The target was a TIGR02452 family protein from Actinomycetes.

Target sequence: MRAAGDFYRYHRAHDDLTYSDRVIYSPRVPVFRDDKGNLLPEPYEVSFLTAAAPNRSAIVRNQPERAAGIPAALLRRAVRVLHVAAAHGHRRLVLGAWGCGVFGNDPAVVAETFRLALLDNRYFDHVVFAVLDRQKGTSTLAAFVEALT

Starting antibody Fv, numbered sequentially along each chain: VH: EVQLQESGPSLVKPSQTLSLTCSVTGDSITSRYWSWIRKFPGNKLEYMGYIDTNGLALYHPSLKSRISITRDTSKNQYYLQLNSVTTEDTATYYCARFNGYYWGQGTSVTVSS VL: DIVLTQSPATLSVTPGDSVSLSCRASQSVDVFLHWYQQKSHESPRLLIKYARTLMSGIPSRFSGSGSGTDFTLSINSVETEDFGMYFCQQLLDEPHTFGGGTKLEIK

Co-folded model of the target and the binder:
């Protein structure tokens, strides 16, 4: 995504490892290939929202005074993502395990902030959490299941 | 089912190091954050610190000079060391999964000569 | 550190009474507040997460409300099993501080 490259250059230019509340909306992006790289018989369009999670691992190591802002930032940004999606008319969402990898955010906190955001912002007919868990076990998925059920 | 169990001495002399172990079953210690919390006589709870998914520990500022939280992923255990204890460290010590979803049963530690 | 002040320190009631326990934060913690119950000789048990969400397996007579600085735990029709200590904990700022507790005891 062209806009995603500019998004991370912006954030790397700033010292605040919590990053910002900026959300990039990329409408109607054509998808030509499946997950294995094979060309699809017909491309289809997906709209994307790009938002930063705080780099918690780096914050704890290098900017510990900013750790206090992480839960509030996660919730505020989750709400903003939902608002932008709704404002552009979307009623079906796929959400990911935002910032739980190398950025070190607690999967339970991430899951709870999306749950809280969705409870107060009921714009959508269908919400799916696509949780990629490449670490040993299914710990990120388990945190999401525990929070959302 | 996630279970936590504390182990260690019930009596420690002043100026010595308190060392406690938390054994975790039903969850991997690298997949979550894990905390140490203590309850003083008089029912006051103090959050001592935690170890994150990357093995980095954060501590209550008042304890930072004498506390260490570490882990051994092969044993699925994490540890508390509290150096230079005084009688004011007498408390029940709990291990807990971060945000309080699961707690150990607690272990009573008395610091006395 | 964010200071959590719980009141009253002790609340004496008869089973069947309805009660409210207060937790006030020295600065806003948004919704990042948990409520725990601790009975004698037991570990704390999480009752309410994130100010108002009842944990699975907790009786519906318990409820939580509030945001920002003022939080309330309510128990409708106290049962004999409810007596013990109740603590709030904030999870916005590290260290994640606890309130001083409210003892709920039989009148």
């Amino acid at each position: 995504m062209r806009a995603a490259g500019d998004f991370y250059r912006y954030h790397r230019a700033h010292d605040d490892l919590t990053y910002s509340d900026r959300v990039i909306y990329s409408p109607r992006v054509p998808v030509f290939r499946d997950d294995k790289g094979n060309l699809l018989p017909e491309p289809y369009e997906v709209s994307f929202l790009t938002a930063a999670a705080p780099n918690r691992s780096a914050i704890v190591r290098n900017q510990p005074e900013r750790a206090a802002g992480i839960p509030a930032a996660l919730l505020r940004r989750a709400v903003r993502v939902l608002h932008v999606a709704a404002a552009h008319g979307h009623r079906r969402l796929v959400l990911g395990a935002w910032g739980c990898g190398v950025f070190g955010n607690d999967p339970a906190v991430v899951a709870e902030t999306f749950r809280l955001a969705l409870l107060d912002n009921r714009y959508f007919d269908h919400v799916v959490f696509a949780v990629l868990d490449r670490q040993k076990g299914t710990s990120t998925l388990a945190a999401f299941v525990e929070a959302l059920t | 089912e996630v279970q936590l169990q504390e182990s260690g001495p019930s009596l420690v002399k002043p100026s010595q190091t308190l060392s406690l172990t938390c054994s975790v079953t039903g969850d991997s210690i690298t997949s979550r954050y894990w905390s140490w919390i203590r309850k003083f006589p008089g029912n006051k709870l103090e959050y001592m610190g935690y170890i994150d998914t990357n093995g980095l520990a954060l501590y209550h500022p008042s304890l930072k000079s004498r506390i260490s939280i570490t882990r051994d992923t092969s044993k699925n255990q994490y540890y508390l060391q509290l150096n230079s204890v005084t009688t004011e460290d007498t408390a029940t010590y709990y291990c807990a999964r971060f945000n309080g979803y699961y707690w150990g049963q607690g272990t009573s530690v008395t610091v006395s000569s | 550190d964010i200071v959590l002040t719980q009141s009253p320190a002790t609340l004496s009631v008869t089973p069947g009474d309805s009660v409210s326990l207060s937790c006030r934060a020295s600065q806003s913690v948004d919704v990042f507040l948990h409520w725990y119950q601790q009975k004698s000789h037991e570990s704390p048990r999480l009752l309410i997460k994130y100010a108002r969400t009842l944990m699975s397996g907790i009786p519906s007579r318990f409820s939580g409300s509030g945001s920002g600085t003022d939080f309330t735990l309510s128990i409708n029709s106290v049962e004999t099993e409810d007596f013990g200590m109740y603590f709030c904990q904030q999870l916005l700022d590290e260290p994640h501080t606890f309130g001083g507790g409210t003892k709920l005891e039989i009148k």

All structures and binding outcomes here were predicted, with no experimental measurements behind them.

## Step 1

Heavy S31G/L58E replaced a CDR-H1 serine touching target Ser139 and a CDR-H2 leucine against target Val60. Computationally, the variant bound far less favorably than the template, initially the starting design. No reliable pose emerged, possibly because glutamate suited the nonpolar valine poorly.

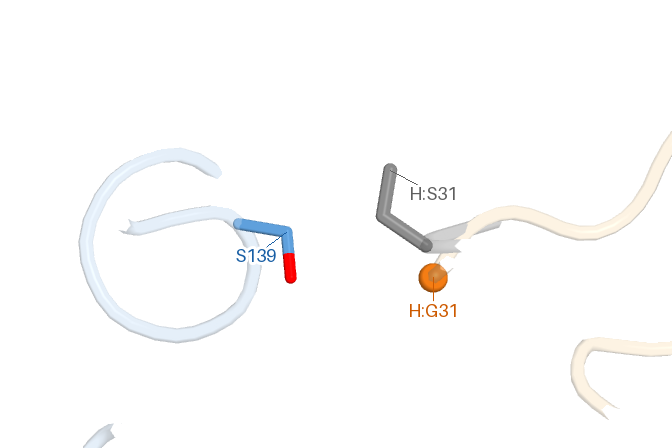
Heavy S31G on the earlier pose near target Ser139, with old side chains gray, new ones orange and target residues blue. The close-ups each come from a single predicted structure, whose polar contacts are dashed; some don't hold up in repeat predictions, and the text doesn't count them.

## Step 2

Light K49E/T53F altered framework Lys49, salt-bridged to target Glu112, and Thr53, hydrogen-bonded to target Arg115. The swap gave a much weaker predicted binder with no dependable placement. Glu49 would probably repel Glu112, and phenylalanine lacks threonine's hydroxyl.

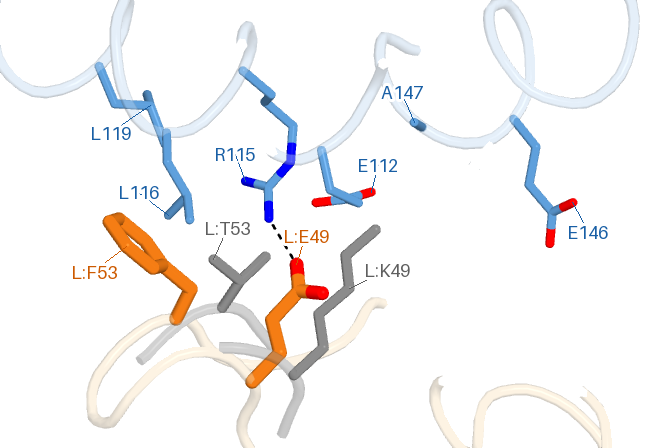
Light K49E/T53F with target Glu112 and Arg115.

## Step 3

Heavy Y33K/Y50L/L56S/R97N removed two tyrosines hydrogen-bonded to target Arg56, a leucine against target Val60 and an arginine paired with target Glu146. Predicted binding was far weaker, and the pose was uncertain. Losing several contacts together was the likely cause.

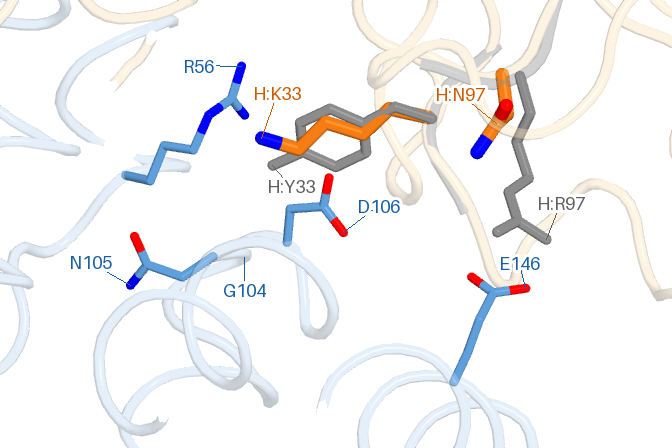
Heavy Y33K/R97N on the earlier pose, with target Arg56, Asp106 and Glu146.

## Step 4

Heavy D52E and light D93F replaced aspartates that formed a salt bridge with target Arg56 and rested on target Ala68, respectively. With both in place, predicted affinity was much lower, and no convincing complex formed. Glutamate kept the charge, so its extra length or the bulky phenylalanine may have interfered.

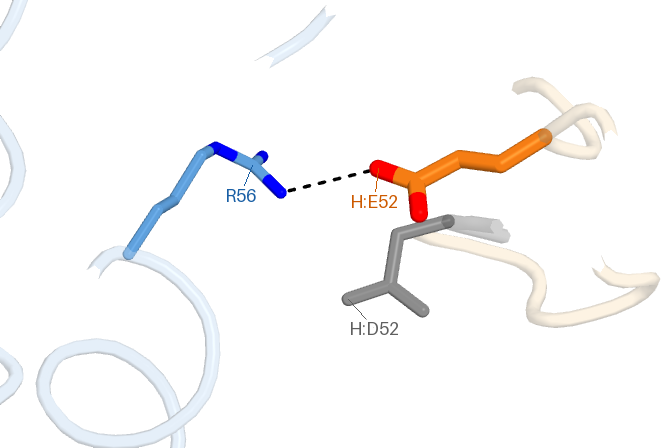
Heavy D52E with target Arg56.

## Step 5

Heavy D52G/Y101D removed the same salt bridge and a CDR-H3 tyrosine touching target Glu112 and Glu146. The variant was expected to bind far more weakly than the template. Its placement was unresolved, but an aspartate near two glutamates plausibly added repulsion.

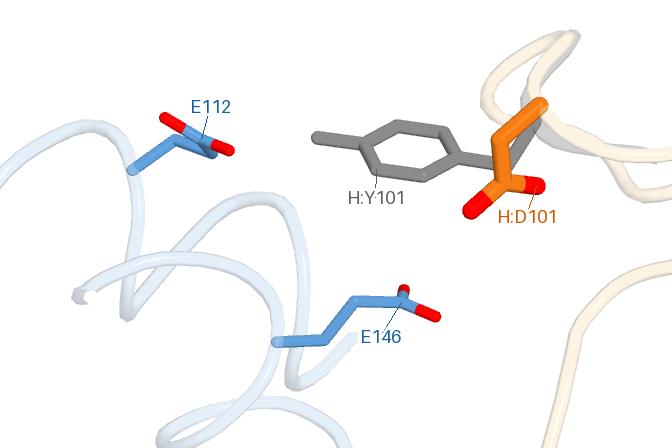
Heavy Y101D on the earlier pose, with target Glu112 and Glu146.

## Step 6

Heavy F98K and light L92I changed a phenylalanine grazing target Asp106 and a leucine packed against target Ala72. Predicted binding was enhanced, and the variant became the template. Lys98 held no steady contact and Ile92 only brushed the target, so neither directly explained the gain. Heavy Asn99 acquired a hydrogen bond to target Glu146 and light Phe32 reached target Thr113, while heavy Tyr33 and Asn54 lost hydrogen bonds.

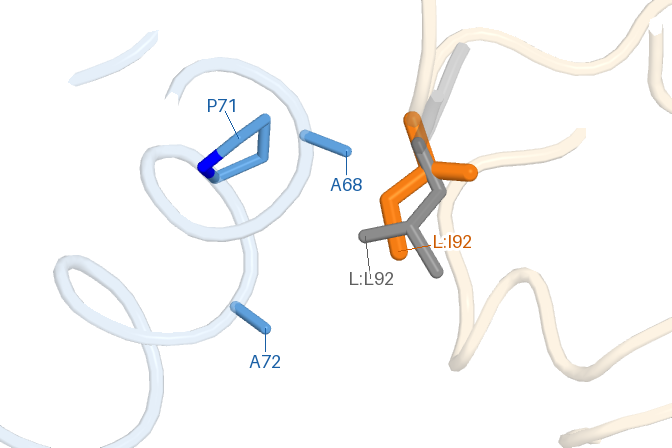
Light L92I with target Ala68, Pro71 and Ala72.

## Step 7

Heavy R97N and light Y50A removed the arginine paired with target Glu146 and a CDR-L2 ring lying on target Glu112 and Leu116. In the calculation, the variant bound much less favorably and had no trustworthy pose. Both the charge pair and the aromatic packing may have mattered.

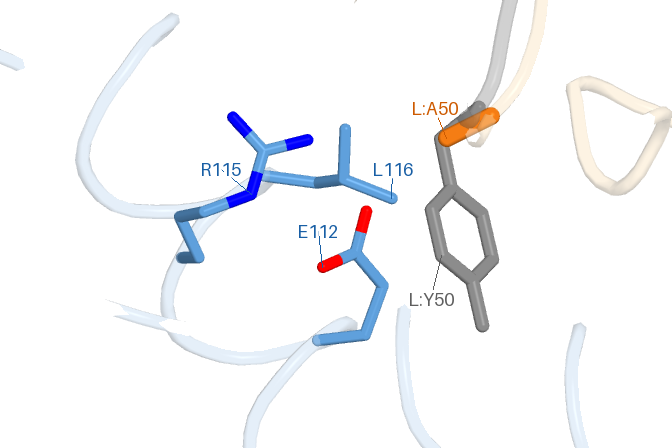
Light Y50A with target Glu112, Arg115 and Leu116.

## Step 8

Heavy R32L/Y33R accompanied light D30G/T53I. On the target, Arg32 had paired with Glu146, Tyr33 had packed on Asp106, Asp30 had skimmed Ala72 and Leu75, and Thr53 had hydrogen-bonded to Arg115. The result was a far weaker predicted binder, not reliably placed. Besides the lost polar bonds, a positive charge at heavy 33 may have repelled target Arg56.

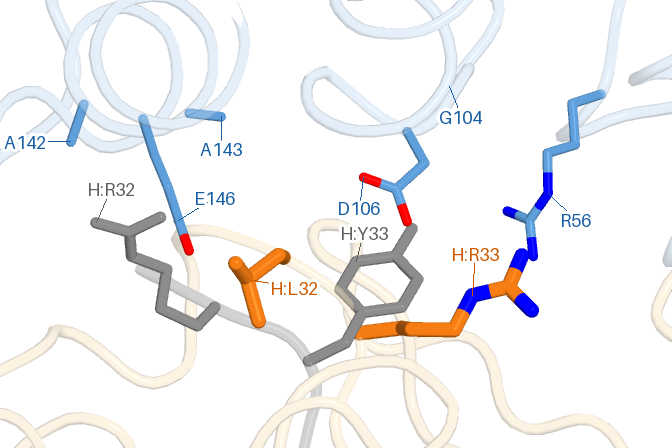
Heavy R32L/Y33R with target Arg56, Asp106 and Glu146.

## Step 9

Heavy Y33F and light V31L altered the tyrosine on target Asp106 and a CDR-L1 valine just reaching target Leu75 and Leu116. Predicted binding was stronger, and both changes entered the template. Phe33 packed against target Arg56 and Asp106, Leu31 settled on Leu116, and heavy Lys98 now paired with Asp106. These gains apparently outweighed losses that included the salt bridge from light Arg52 to target Asp120.

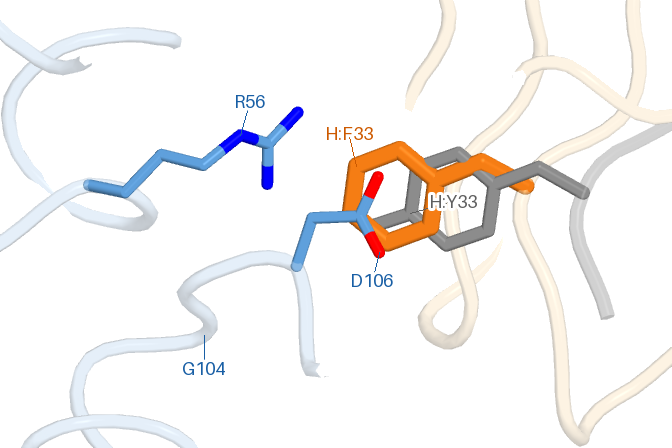
Heavy Y33F with target Arg56, Gly104 and Asp106.

## Step 10

Heavy T53N was combined with light L31Y/I92L/P95I. Leu31 had packed on target Leu116 and Ile92 had brushed the Ala72 region, while Thr53 and Pro95 lacked steady contacts. With these changes, predicted affinity was higher, and all four were carried forward. Tyr31 stayed on Leu116, Leu92 regained Ala72, and Asn53 and Ile95 made no lasting contact. Light Arg52 recovered its salt bridge, heavy Leu56 reached target Ser57, and light Glu94 reached target Ala67, suggesting a better overall fit.

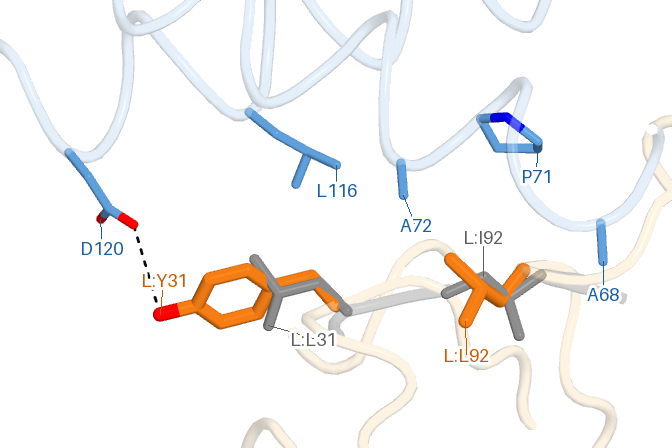
Light L31Y/I92L with target Ala72, Leu116 and Asp120.

## Step 11

Heavy S28R/D52L replaced a serine without steady contacts and the aspartate paired with target Arg56. Much weaker binding was expected than for the template, and no credible pose appeared. Leucine could not neutralize Arg56, the likelier explanation.

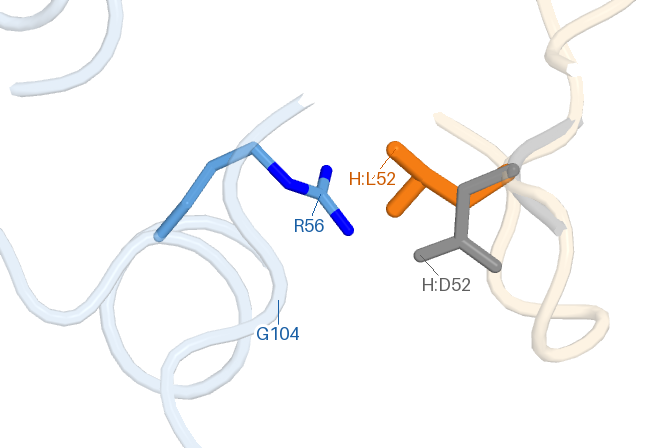
Heavy D52L on the earlier pose, with target Arg56 and Gly104.

## Step 12

Heavy N53S/K98Y/N99D came with light R52T. Asn53 had no stable partner, whereas Lys98, Asn99 and Arg52 engaged target Asp106, Glu146 and Asp120, respectively. Predicted binding was greatly diminished, and the antibody adopted a different pose. Ser53 hydrogen-bonded to the target backbone, Tyr98 lay on target Leu75, Asp99 paired with target Arg115, and Thr52 was unengaged. These contacts seemingly could not replace the original bonds to acidic residues.

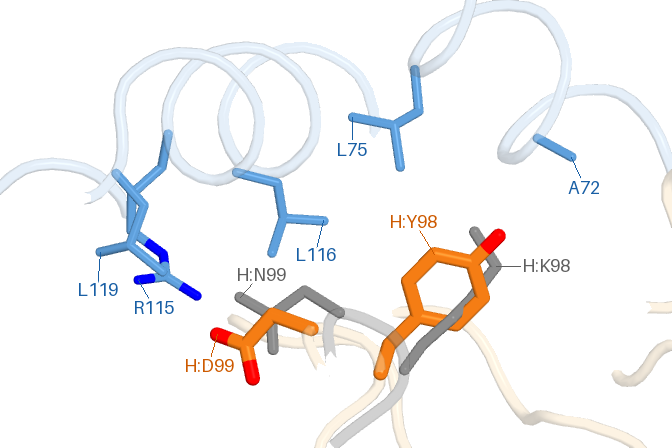
Heavy K98Y/N99D near target Leu75 and Arg115, with the old binder laid onto the new pose.

## Step 13

Heavy F33Y/Y101F joined light L91E/L92H. On the target, Phe33 had covered Arg56 and Asp106, Tyr101 had touched Glu146, Leu91 had grazed Pro71, and Leu92 had packed on Ala72. The modelled variant bound far less favorably. Tyr33 and His92 added hydrogen bonds to the target backbone, but Phe101 lost contact and light Tyr31 left target Leu116. Lost packing, or the charge of Glu91 near nonpolar target Pro71 and Val109, may have outweighed the new bonds.

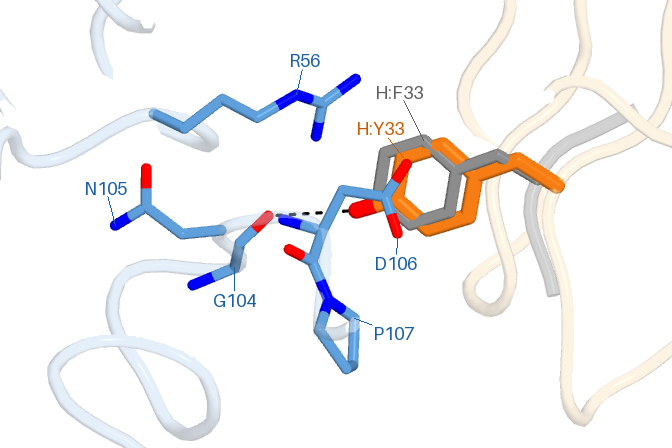
Heavy F33Y with target Arg56, Gly104 and Asp106.

## Step 14

Heavy D52L/L58M and light F32M/L92I changed the partners of target Arg56, Val60, the Pro71/Leu75/Thr113 patch and Ala72, respectively. The swaps produced a much weaker predicted binder with an undetermined pose. Ile92 had been tolerated earlier, making the lost Asp52 charge or Phe32 ring more plausible causes.

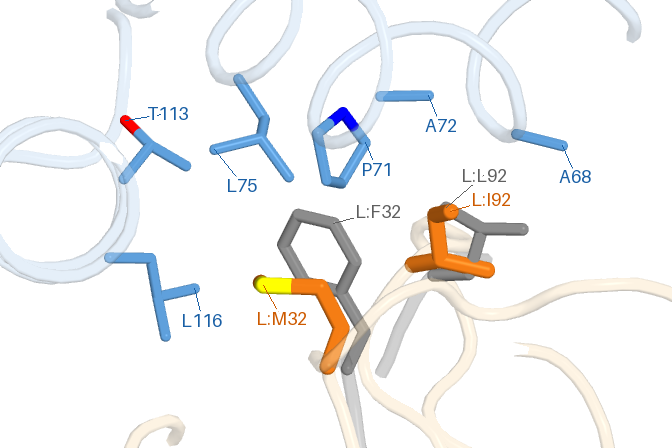
Light F32M/L92I on the earlier pose, with target Pro71, Ala72, Leu75 and Thr113.

## Step 15

Heavy N53F and light L92F replaced an unengaged asparagine and the leucine on target Ala72. Predicted binding was about the same, and the template was kept. Phe53 packed on target Gly104 and Pro107, while Phe92 touched target Ala72 and formed a backbone hydrogen bond with Gly69. Both sites apparently had room for a ring, without net benefit.

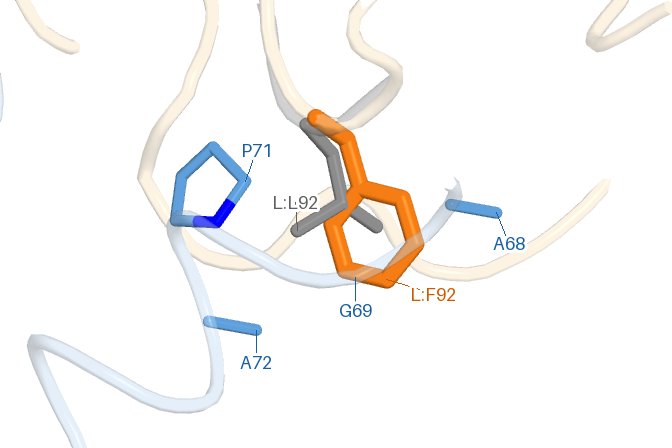
Light L92F with target Gly69 and Ala72.

## Step 16

Heavy R32P and light K49Q removed salt bridges to target Glu146 and Glu112, respectively. With both present, predicted affinity was far lower, and no pose was well supported. The missing positive charges probably contributed, and proline may have distorted CDR-H1.

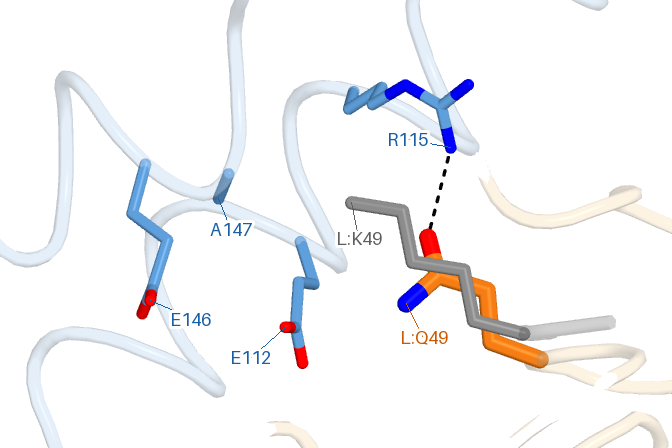
Light K49Q with target Glu112, Arg115 and Glu146.

## Step 17

Heavy S28A and light L91P changed a serine without steady contacts and a leucine grazing target Pro71. The variant was expected to bind about as tightly as the template, which was retained. Ala28 remained unengaged and Pro91 still grazed Pro71, suggesting that both positions were peripheral, although heavy Ser31 gained contact with target Ser139.

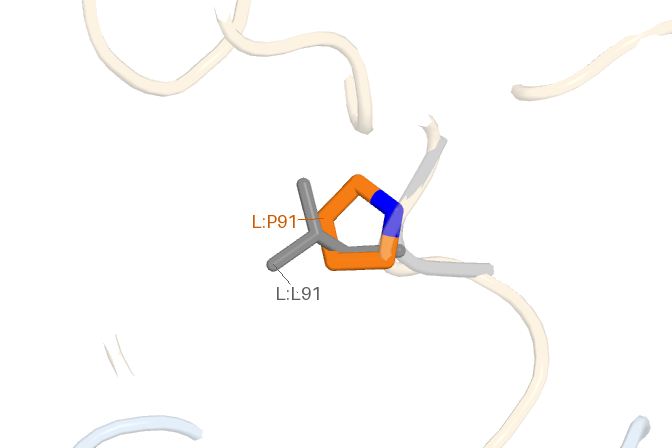
Light L91P, with no target residue close enough to be drawn.

## Final design and target preferences

The best design came from step 10 and differed from the start by heavy Y33F/T53N/F98K and light V31Y/P95I. It was predicted to bind far better than the starting antibody, with a confidently modelled interface.

Final sequence: VH: EVQLQESGPSLVKPSQTLSLTCSVTGDSITSRFWSWIRKFPGNKLEYMGYIDNNGLALYHPSLKSRISITRDTSKNQYYLQLNSVTTEDTATYYCARKNGYYWGQGTSVTVSS VL: DIVLTQSPATLSVTPGDSVSLSCRASQSVDYFLHWYQQKSHESPRLLIKYARTLMSGIPSRFSGSGSGTDFTLSINSVETEDFGMYFCQQLLDEIHTFGGGTKLEIK

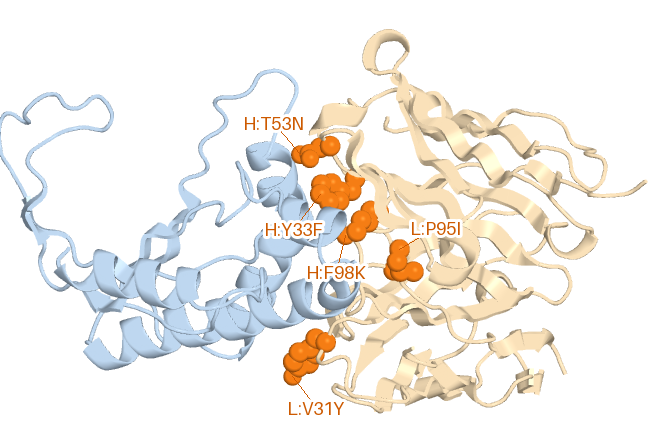
The final complex, with the target pale blue, the binder pale orange and side chains differing from the start as orange spheres.

Because changes always came in groups, preferences at single positions remained inferences. The predictions favored positive side chains facing the target's acids: heavy Arg32 and Arg97 at Glu146, heavy Lys98 at Asp106, light Lys49 at Glu112 and light Arg52 at Asp120. Target Arg56 was best served by a short acid, heavy Asp52, with an aromatic ring at heavy 33 and a hydrogen bond from heavy Tyr50. Target Arg115 suited the small hydroxyl side chain of light Thr53.

Favored packing came from heavy Leu56 and Leu58 on target Val60, light Phe32 on target Pro71, Leu75 and Thr113, and light Tyr31 and Tyr50 on target Leu116. Light 92 accepted leucine, isoleucine or phenylalanine near target Ala72.

The predictions argued against replacing heavy Asp52, even with glutamate, removing the positive charges, putting a basic residue at heavy 33, or placing acids beside target Glu112 or nonpolar patches. Extra hydrogen bonds alone did not ensure better predicted binding.